# Substitutions in a minibinder against a RanBD1 domain-containing protein

A phenylalanine sits between a lysine and an asparagine in a loop of the target, a RanBD1 domain-containing protein from Pucciniomycotina. It marks one part of the site addressed by a 69-residue minibinder. Every structure and binding outcome here is computed, not measured.

Target sequence: MGVVDLFGGAITTTYPSNLTDASDVRQVPDTQEVYLSNDSDLSLILEVLQLVEEEGSGESLEAGIRYHFASLAHDNEALSYSIDSTSQPTTTSPHPLLQGPITLLGTQSISKFNKTASQADQVTVFLALWRIPEKKTDLVLTVNWPNVVFDEEGKASDQSEGVGRAKKAFEEAVKDLKVVDWGLFAV

Starting binder: RRRDRDRDRRLSREELERLFRELFGDDDEDDEELVEEFIEVFEDLYDVFGEQGELIVMRVFRGYRRERR

Predicted starting complex, target first:
Amino acid sequence: MGVVDLFGGAITTTYPSNLTDASDVRQVPDTQEVYLSNDSDLSLILEVLQLVEEEGSGESLEAGIRYHFASLAHDNEALSYSIDSTSQPTTTSPHPLLQGPITLLGTQSISKFNKTASQADQVTVFLALWRIPEKKTDLVLTVNWPNVVFDEEGKASDQSEGVGRAKKAFEEAVKDLKVVDWGLFAV
Amino acid sequence: RRRDRDRDRRLSREELERLFRELFGDDDEDDEELVEEFIEVFEDLYDVFGEQGELIVMRVFRGYRRERR
């Protein structure tokens, strides 16, 4: 675990060791920070998004995070998805402009491109939402763990034992997330 | 370090073109620049991360499309 600088250091948090920044391989959208583990299927993605208000999603953190999870499932072409729980920390935000976080635990069924729908990976998704209404911004963290994956022959491999490590990585990243440069959110 | 099954094989260009059409439908089917961009994103991420890179391709590519729209 160590401190990571995101968006040029405008945001900092704590990530696991032994990650590759996807932007070192291929340019990613300016709104994304994408990290993949070198020794597991763990991925961590932080996105700076427009604050959502569609379908009542602006009315509460709960509505917002549920909207974002569904939107991410659509982005991933998930065949199905479910929400297991949502949770708000008992502590208040350390900065008056930053609402949240609220967190969500869910699952998405995602078919890899060379596989049938019956061979869809079962991905555990830990999602956190912070809202910055003054900047019209939703800050969204996902930590993604494929807990069931399928090989070339269609044989399932259960790696659910790694979910605890993914949860811990998520909890550390959520706990330590800090906005250092508010100029990141140009309005 | 890559997982062993992540090294099994890569989709061909024809398979990636067909996949693009399945995912984005008729609206983007004729845009060769978008098809080439999708293929390049897929191949670049797959070369380094194997099948795990494949899982994030959609997040990355759809992020690009949101920035342009």

The phenylalanine is target F113. Substitutions always refer to the binder, and each variant is made from and compared with the current lead, initially the starting design.

## L23→E + M58→N + V60→L

Problem. L23 in helix 1 rests against target E77. In helix 3, M58 touches target E77 and F113, and V60 touches target V28. What do these substitutions do?

Solution. The variant is predicted to bind more weakly. L60 adds target P29, but N58 loses E77, and E23 puts a negative charge beside that glutamate. Repulsion may contribute.

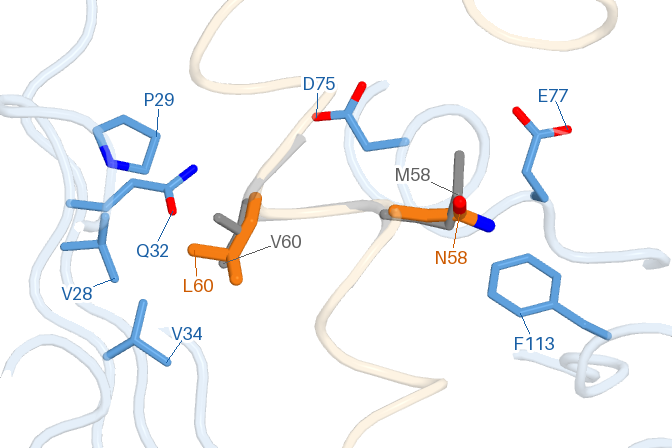
M58→N and V60→L near target V28, P29, E77 and F113, with old side chains gray, new ones orange and target residues blue. Each close-up shows one of several predicted models, with close polar atoms joined by dashes; only those that persist from model to model count as bonds in the text.

## D6→R + D8→E + L19→Y

Problem. D6 and D8, in the N-terminal loop, have no lasting target contacts, while L19 in helix 1 lies against target F113. How does the variant compare?

Solution. It is superior by the score and becomes the current lead. Y19 keeps the F113 contact, and the new loop residues find no steady partner. Aromatic packing may help, but binder V57 and M58 lose F113, and the contacts leave the gain unexplained.

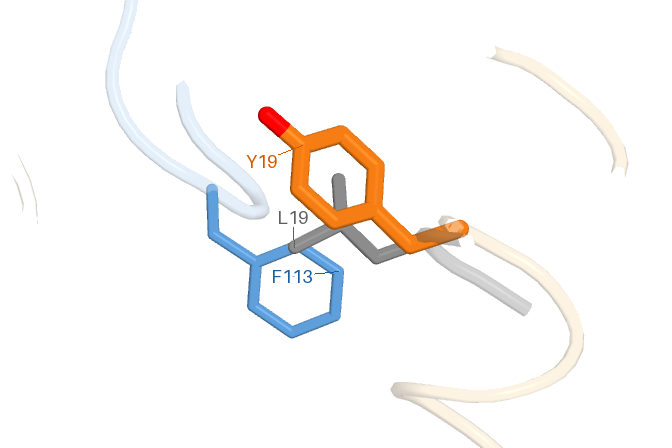
L19→Y beside target F113.

## R1→Y + R5→D + R66→V

Problem. Loop residue R1 has no regular partner, R5 grazes target S157, and R66 in helix 3 forms a salt bridge with target D75. What follows from replacing these arginines?

Solution. The change is expected to reduce affinity. None of the new residues holds a contact, and binder R62 also loses its bridge to target E77. This acidic patch probably favors positive partners.

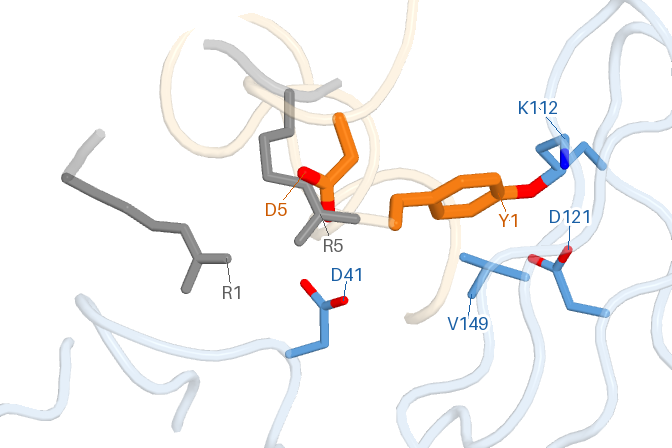
R1→Y and R5→D with target D41, K112, D121 and V149, the old binder overlaid on the new pose.

## R5→F + Y19→W + F49→Y

Problem. R5 brushes target S157, Y19 meets target F113, and F49 in helix 2 covers target T20, V25 and L36. How do the new aromatics fare?

Solution. Together they are predicted to diminish binding. W19 and Y49 keep the same partners, while F5 has none. The contacts offer no clear cause, though a hydroxyl may suit the largely nonpolar patch poorly.

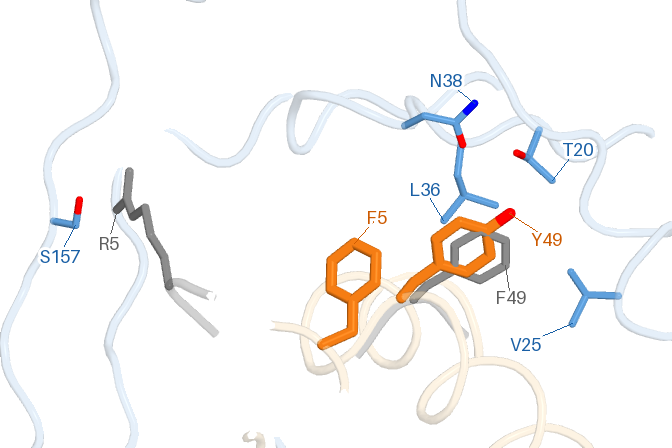
F49→Y and R5→F with target T20, V25, L36, N38 and S157.

## R7→G + Q52→D + E54→L

Problem. R7 makes no stable contact. Q52, in the loop before helix 3, touches target L36 and D41 and hydrogen-bonds to the backbone of S40 and L42. E54 in helix 3 touches target K112 and bonds to the F113 backbone. What is the effect?

Solution. The variant is far inferior by the score and cannot be placed reliably on the target. Aspartate may repel D41, and a leucine side chain cannot hydrogen-bond.

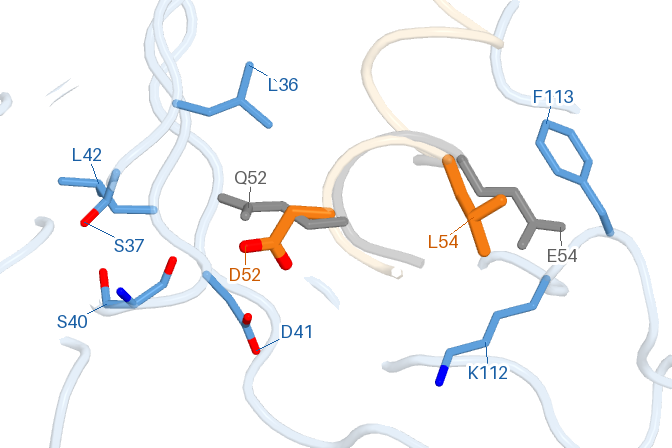
Q52→D and E54→L with target S40, D41, L42, K112 and F113.

## R9→S + E54→W + E67→N

Problem. Loop residue R9 skims target N114 and E152, and E54 bonds to the target F113 backbone. E67 in helix 3 touches target P29 and bonds to the backbone of D30, despite their like charges. Does binding change?

Solution. Weaker binding is predicted. S9 touches E152 and W54 lies against K112 and F113, but N67 only grazes target T31. Losing both glutamates' hydrogen bonds may outweigh the added packing.

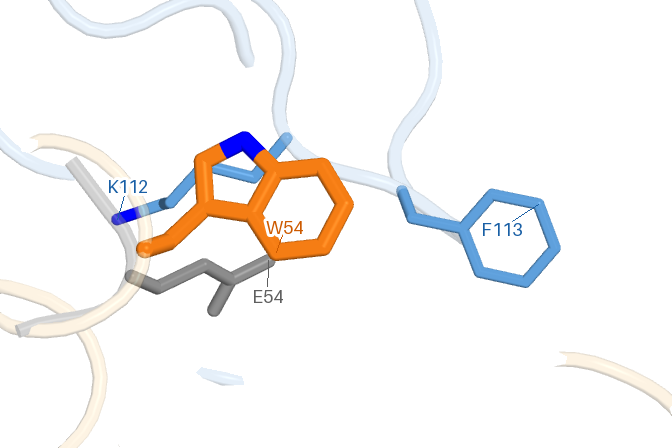
E54→W beside target K112 and F113.

## R7→E + Q52→D + E67→Y

Problem. R7 lacks a steady partner, Q52 bonds to the target backbone on either side of D41, and E67 bonds to that of D30. What happens here?

Solution. These substitutions are expected to reduce affinity greatly, and no dependable pose emerges. Q52→D recurs in a large loss, which supports repulsion from D41 without isolating it.

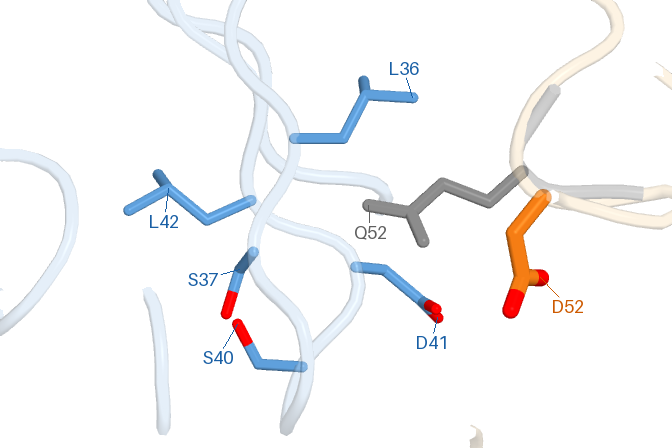
Q52→D near target L36, S40, D41 and L42.

## E15→M + Y64→V + E67→L

Problem. E15 in helix 1 just reaches target F113. Y64 in helix 3 touches target V28 and P29 and bonds to the backbone of Q27 and V28, while E67 meets target P29 and D30. How do nonpolar replacements compare?

Solution. The variant is predicted to bind much more weakly. M15 settles against F113, but V64 retains only P29 and L67 has no stable partner. The end of helix 3 probably loses its hold on this target loop.

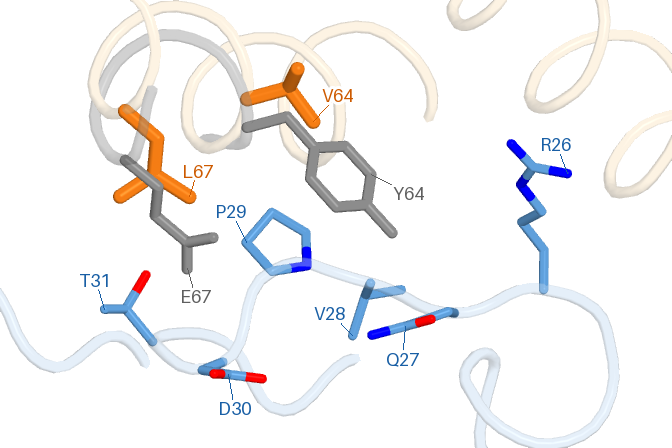
Y64→V and E67→L along the target loop from R26 to T31.

## R9→K + E40→Q + F49→N

Problem. R9 lightly touches target N114 and E152. In helix 2, E40 grazes target R26 and F49 covers target T20, V25 and L36. What results?

Solution. The set is predicted to diminish binding sharply, leaving the pose uncertain. F49→N is the likeliest cause, since a small amide cannot cover a nonpolar patch as a ring does.

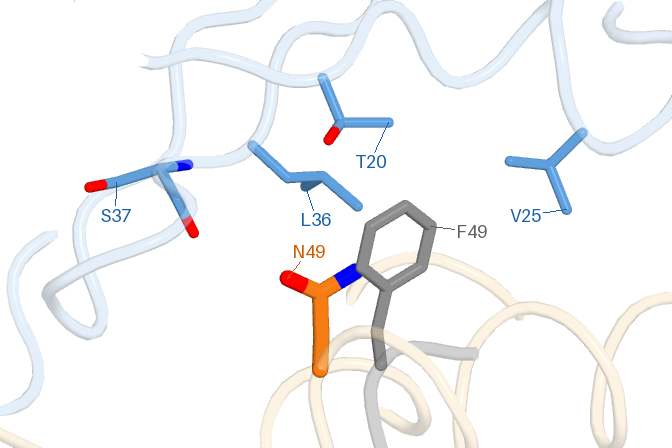
F49→N near target T20, V25, L36 and S37.

## R7→K + L55→E + I56→Q

Problem. R7 has no persistent contact. In helix 3, L55 leans on target K112 and I56 on target L36. How do polar side chains fare here?

Solution. By the score, the variant is far inferior, and its placement is unreliable. Glutamate could pair with K112, but may instead be repelled by target D121, while glutamine is probably too polar for L36.

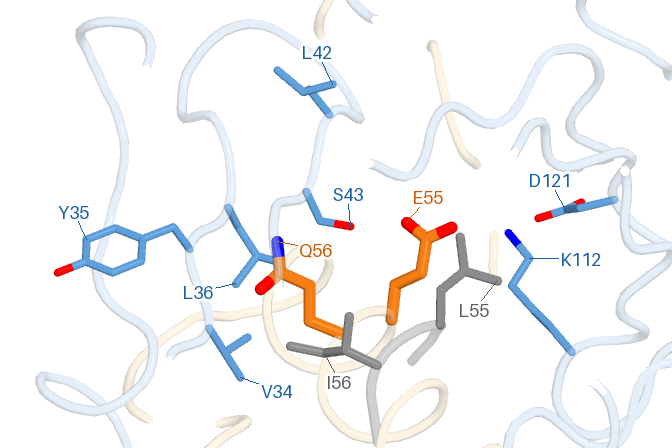
L55→E and I56→Q with target V34, L36, K112 and D121, the variant overlaid on the earlier pose.

## Q52→P + R59→A + V60→I

Problem. Q52 bonds to the target backbone around D41, and V60 touches target V28. R59 in helix 3 lies against target I45, L72 and N76, bridges to E47, and hydrogen-bonds to T142 and Q32. What do the substitutions bring?

Solution. They are expected to reduce affinity. The pose shifts and I60 adds target P29, but P52 keeps only D41, and A59 only its backbone bond to Q32. Losing arginine's combined reach and charge probably matters.

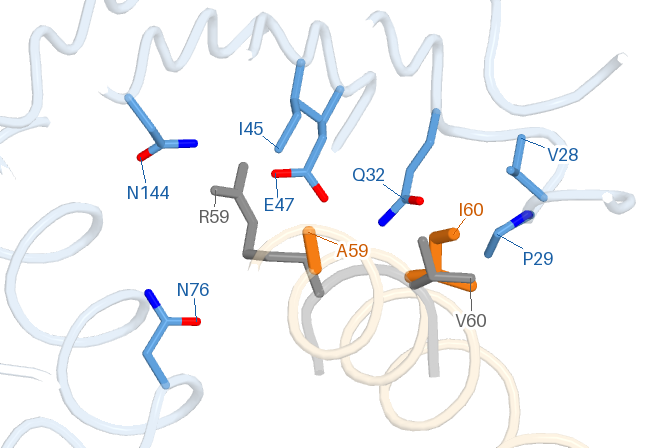
R59→A and V60→I with target V28, P29, Q32, I45, E47 and N76.

## R1→S + E40→K + E51→W

Problem. R1 has no fixed partner, E40 brushes target R26, and loop residue E51 forms salt bridges with target K112 and K115. How does this variant rank?

Solution. Much weaker binding is predicted, with no trustworthy pose. K40 may repel R26, and tryptophan may crowd the loop while giving up the bridges.

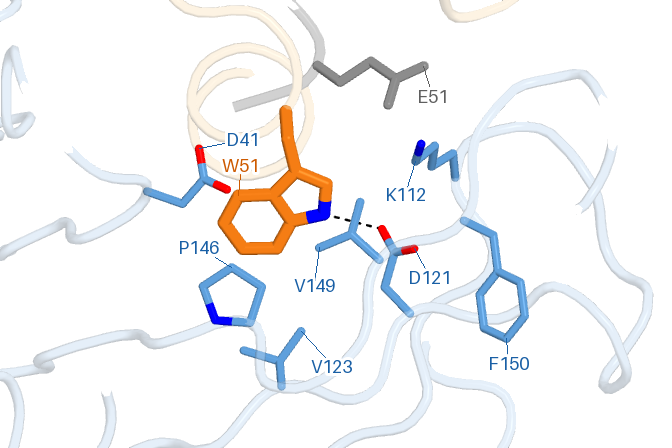
E51→W near target D41, K112, D121, P146 and V149.

## F42→Q + L55→H + I56→V

Problem. F42 in helix 2 touches target F113, L55 touches target K112, and I56 touches target L36. What is the outcome?

Solution. The variant is predicted to bind more tightly and becomes the current lead. Q42 keeps F113. H55 adds target P146 and a hydrogen bond to target D121, and V56 fits against target V34, L36 and I45. Histidine can both pack and donate a hydrogen bond, which may suit this mixed surface, though no substitution is isolated.

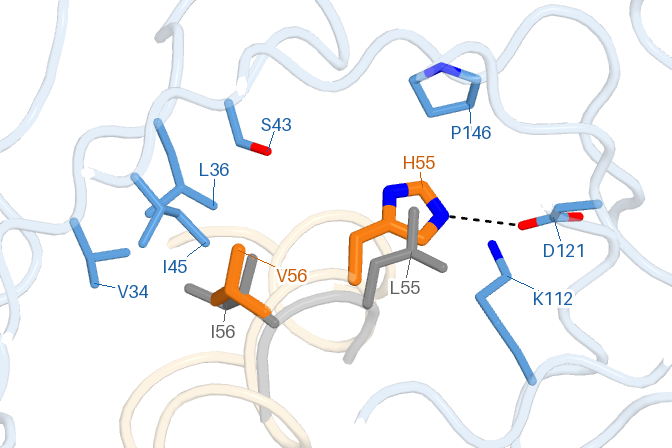
L55→H and I56→V with target V34, L36, I45, K112, D121 and P146.

## E51→G + V60→I + Y64→L

Problem. E51 bridges to target K112 and K115 but lies near target E152. V60 touches target V28, and Y64 packs and hydrogen-bonds along target Q27 to P29. How does the combination perform?

Solution. It is expected to enhance affinity and takes over as the current lead. The pose shifts: G51 only grazes K112, while binder E8 bridges to both lysines and binder R5 to target D41. I60 adds target V34, and L64 lies along Q27, V28 and P29. Leucine seems to supply coverage that valine lacked, so the tyrosine's hydrogen bonds appear dispensable here. V60→I also occurred in a weaker variant, so its own effect is unclear.

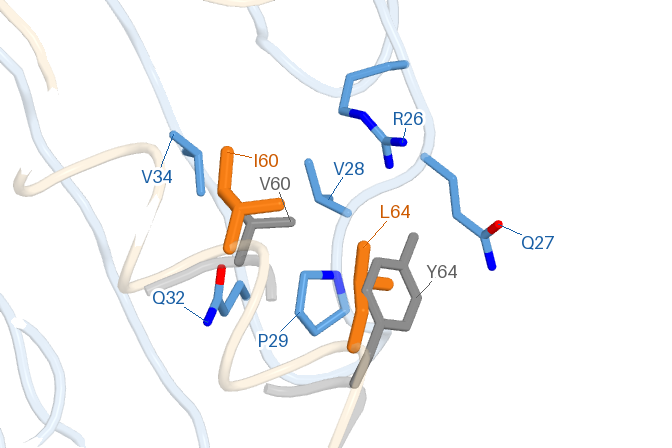
Y64→L and V60→I with target Q27, V28, P29 and V34.

## L23→R + V41→I + Q52→N

Problem. L23 touches target E77, V41 in helix 2 touches target R26, and Q52 now lies against target D41 and V149. What changes?

Solution. Predicted binding is about the same, so the current lead stays. R23 only skims E77, I41 keeps R26, and N52 grazes target K112 and F113. Binder R9 gains a bridge to target E152 as E8 loses one to K115, so the changes may cancel.

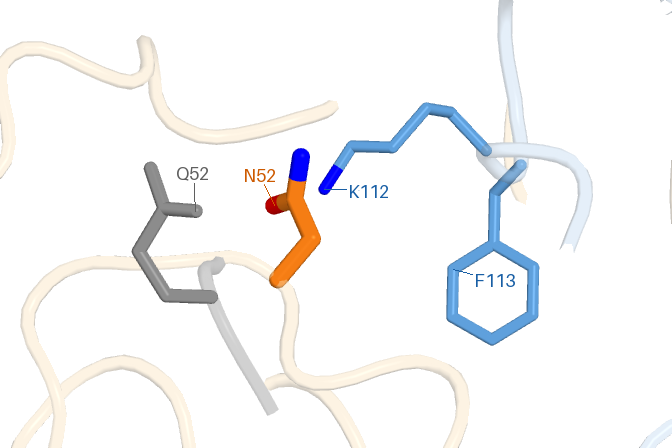
Q52→N with target K112 and F113, the old binder overlaid on the new pose.

## What the target wants

The best design carries D6→R + D8→E + L19→Y + F42→Q + E51→G + L55→H + I56→V + V60→I + Y64→L. It is far superior to the start by the score, and its interface is modelled with confidence.

Final binder: RRRDRRRERRLSREELERYFRELFGDDDEDDEELVEEFIEVQEDLYDVFGGQGEHVVMRIFRGLRRERR

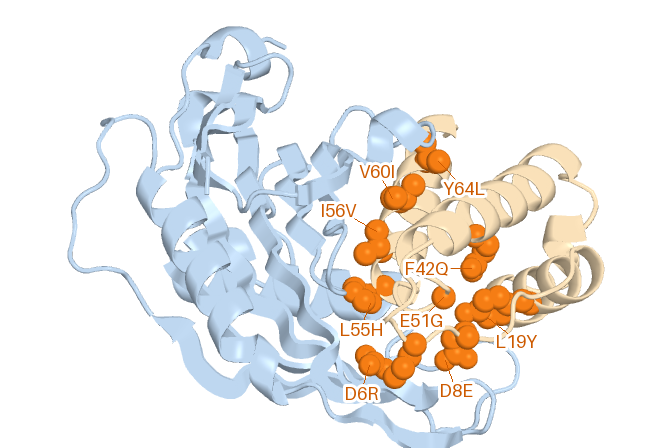
The final complex, with the target pale blue, the binder pale orange and side chains that differ from the start as orange spheres.

Substitutions were tested in groups, so preferences at single positions are inferences. The predictions favor nonpolar binder residues over target V25, V28, P29, V34 and L36: F49, V56, I60 and L64. They favor H55 near target P146 and Y19 against target F113.

Among charged contacts, they favor binder R59, R62 and R66 facing target E47, E77 and D75, and binder R5 facing target D41. Binder D44 pairs with target R26, and E8 with target K112 and K115. E67 keeps its backbone contact at target D30.

The predictions disfavor acids at binder positions 23, 52 and 55, small polar residues at 49, polar ones at 56, tryptophan at 51, and very short side chains at 59 and 64.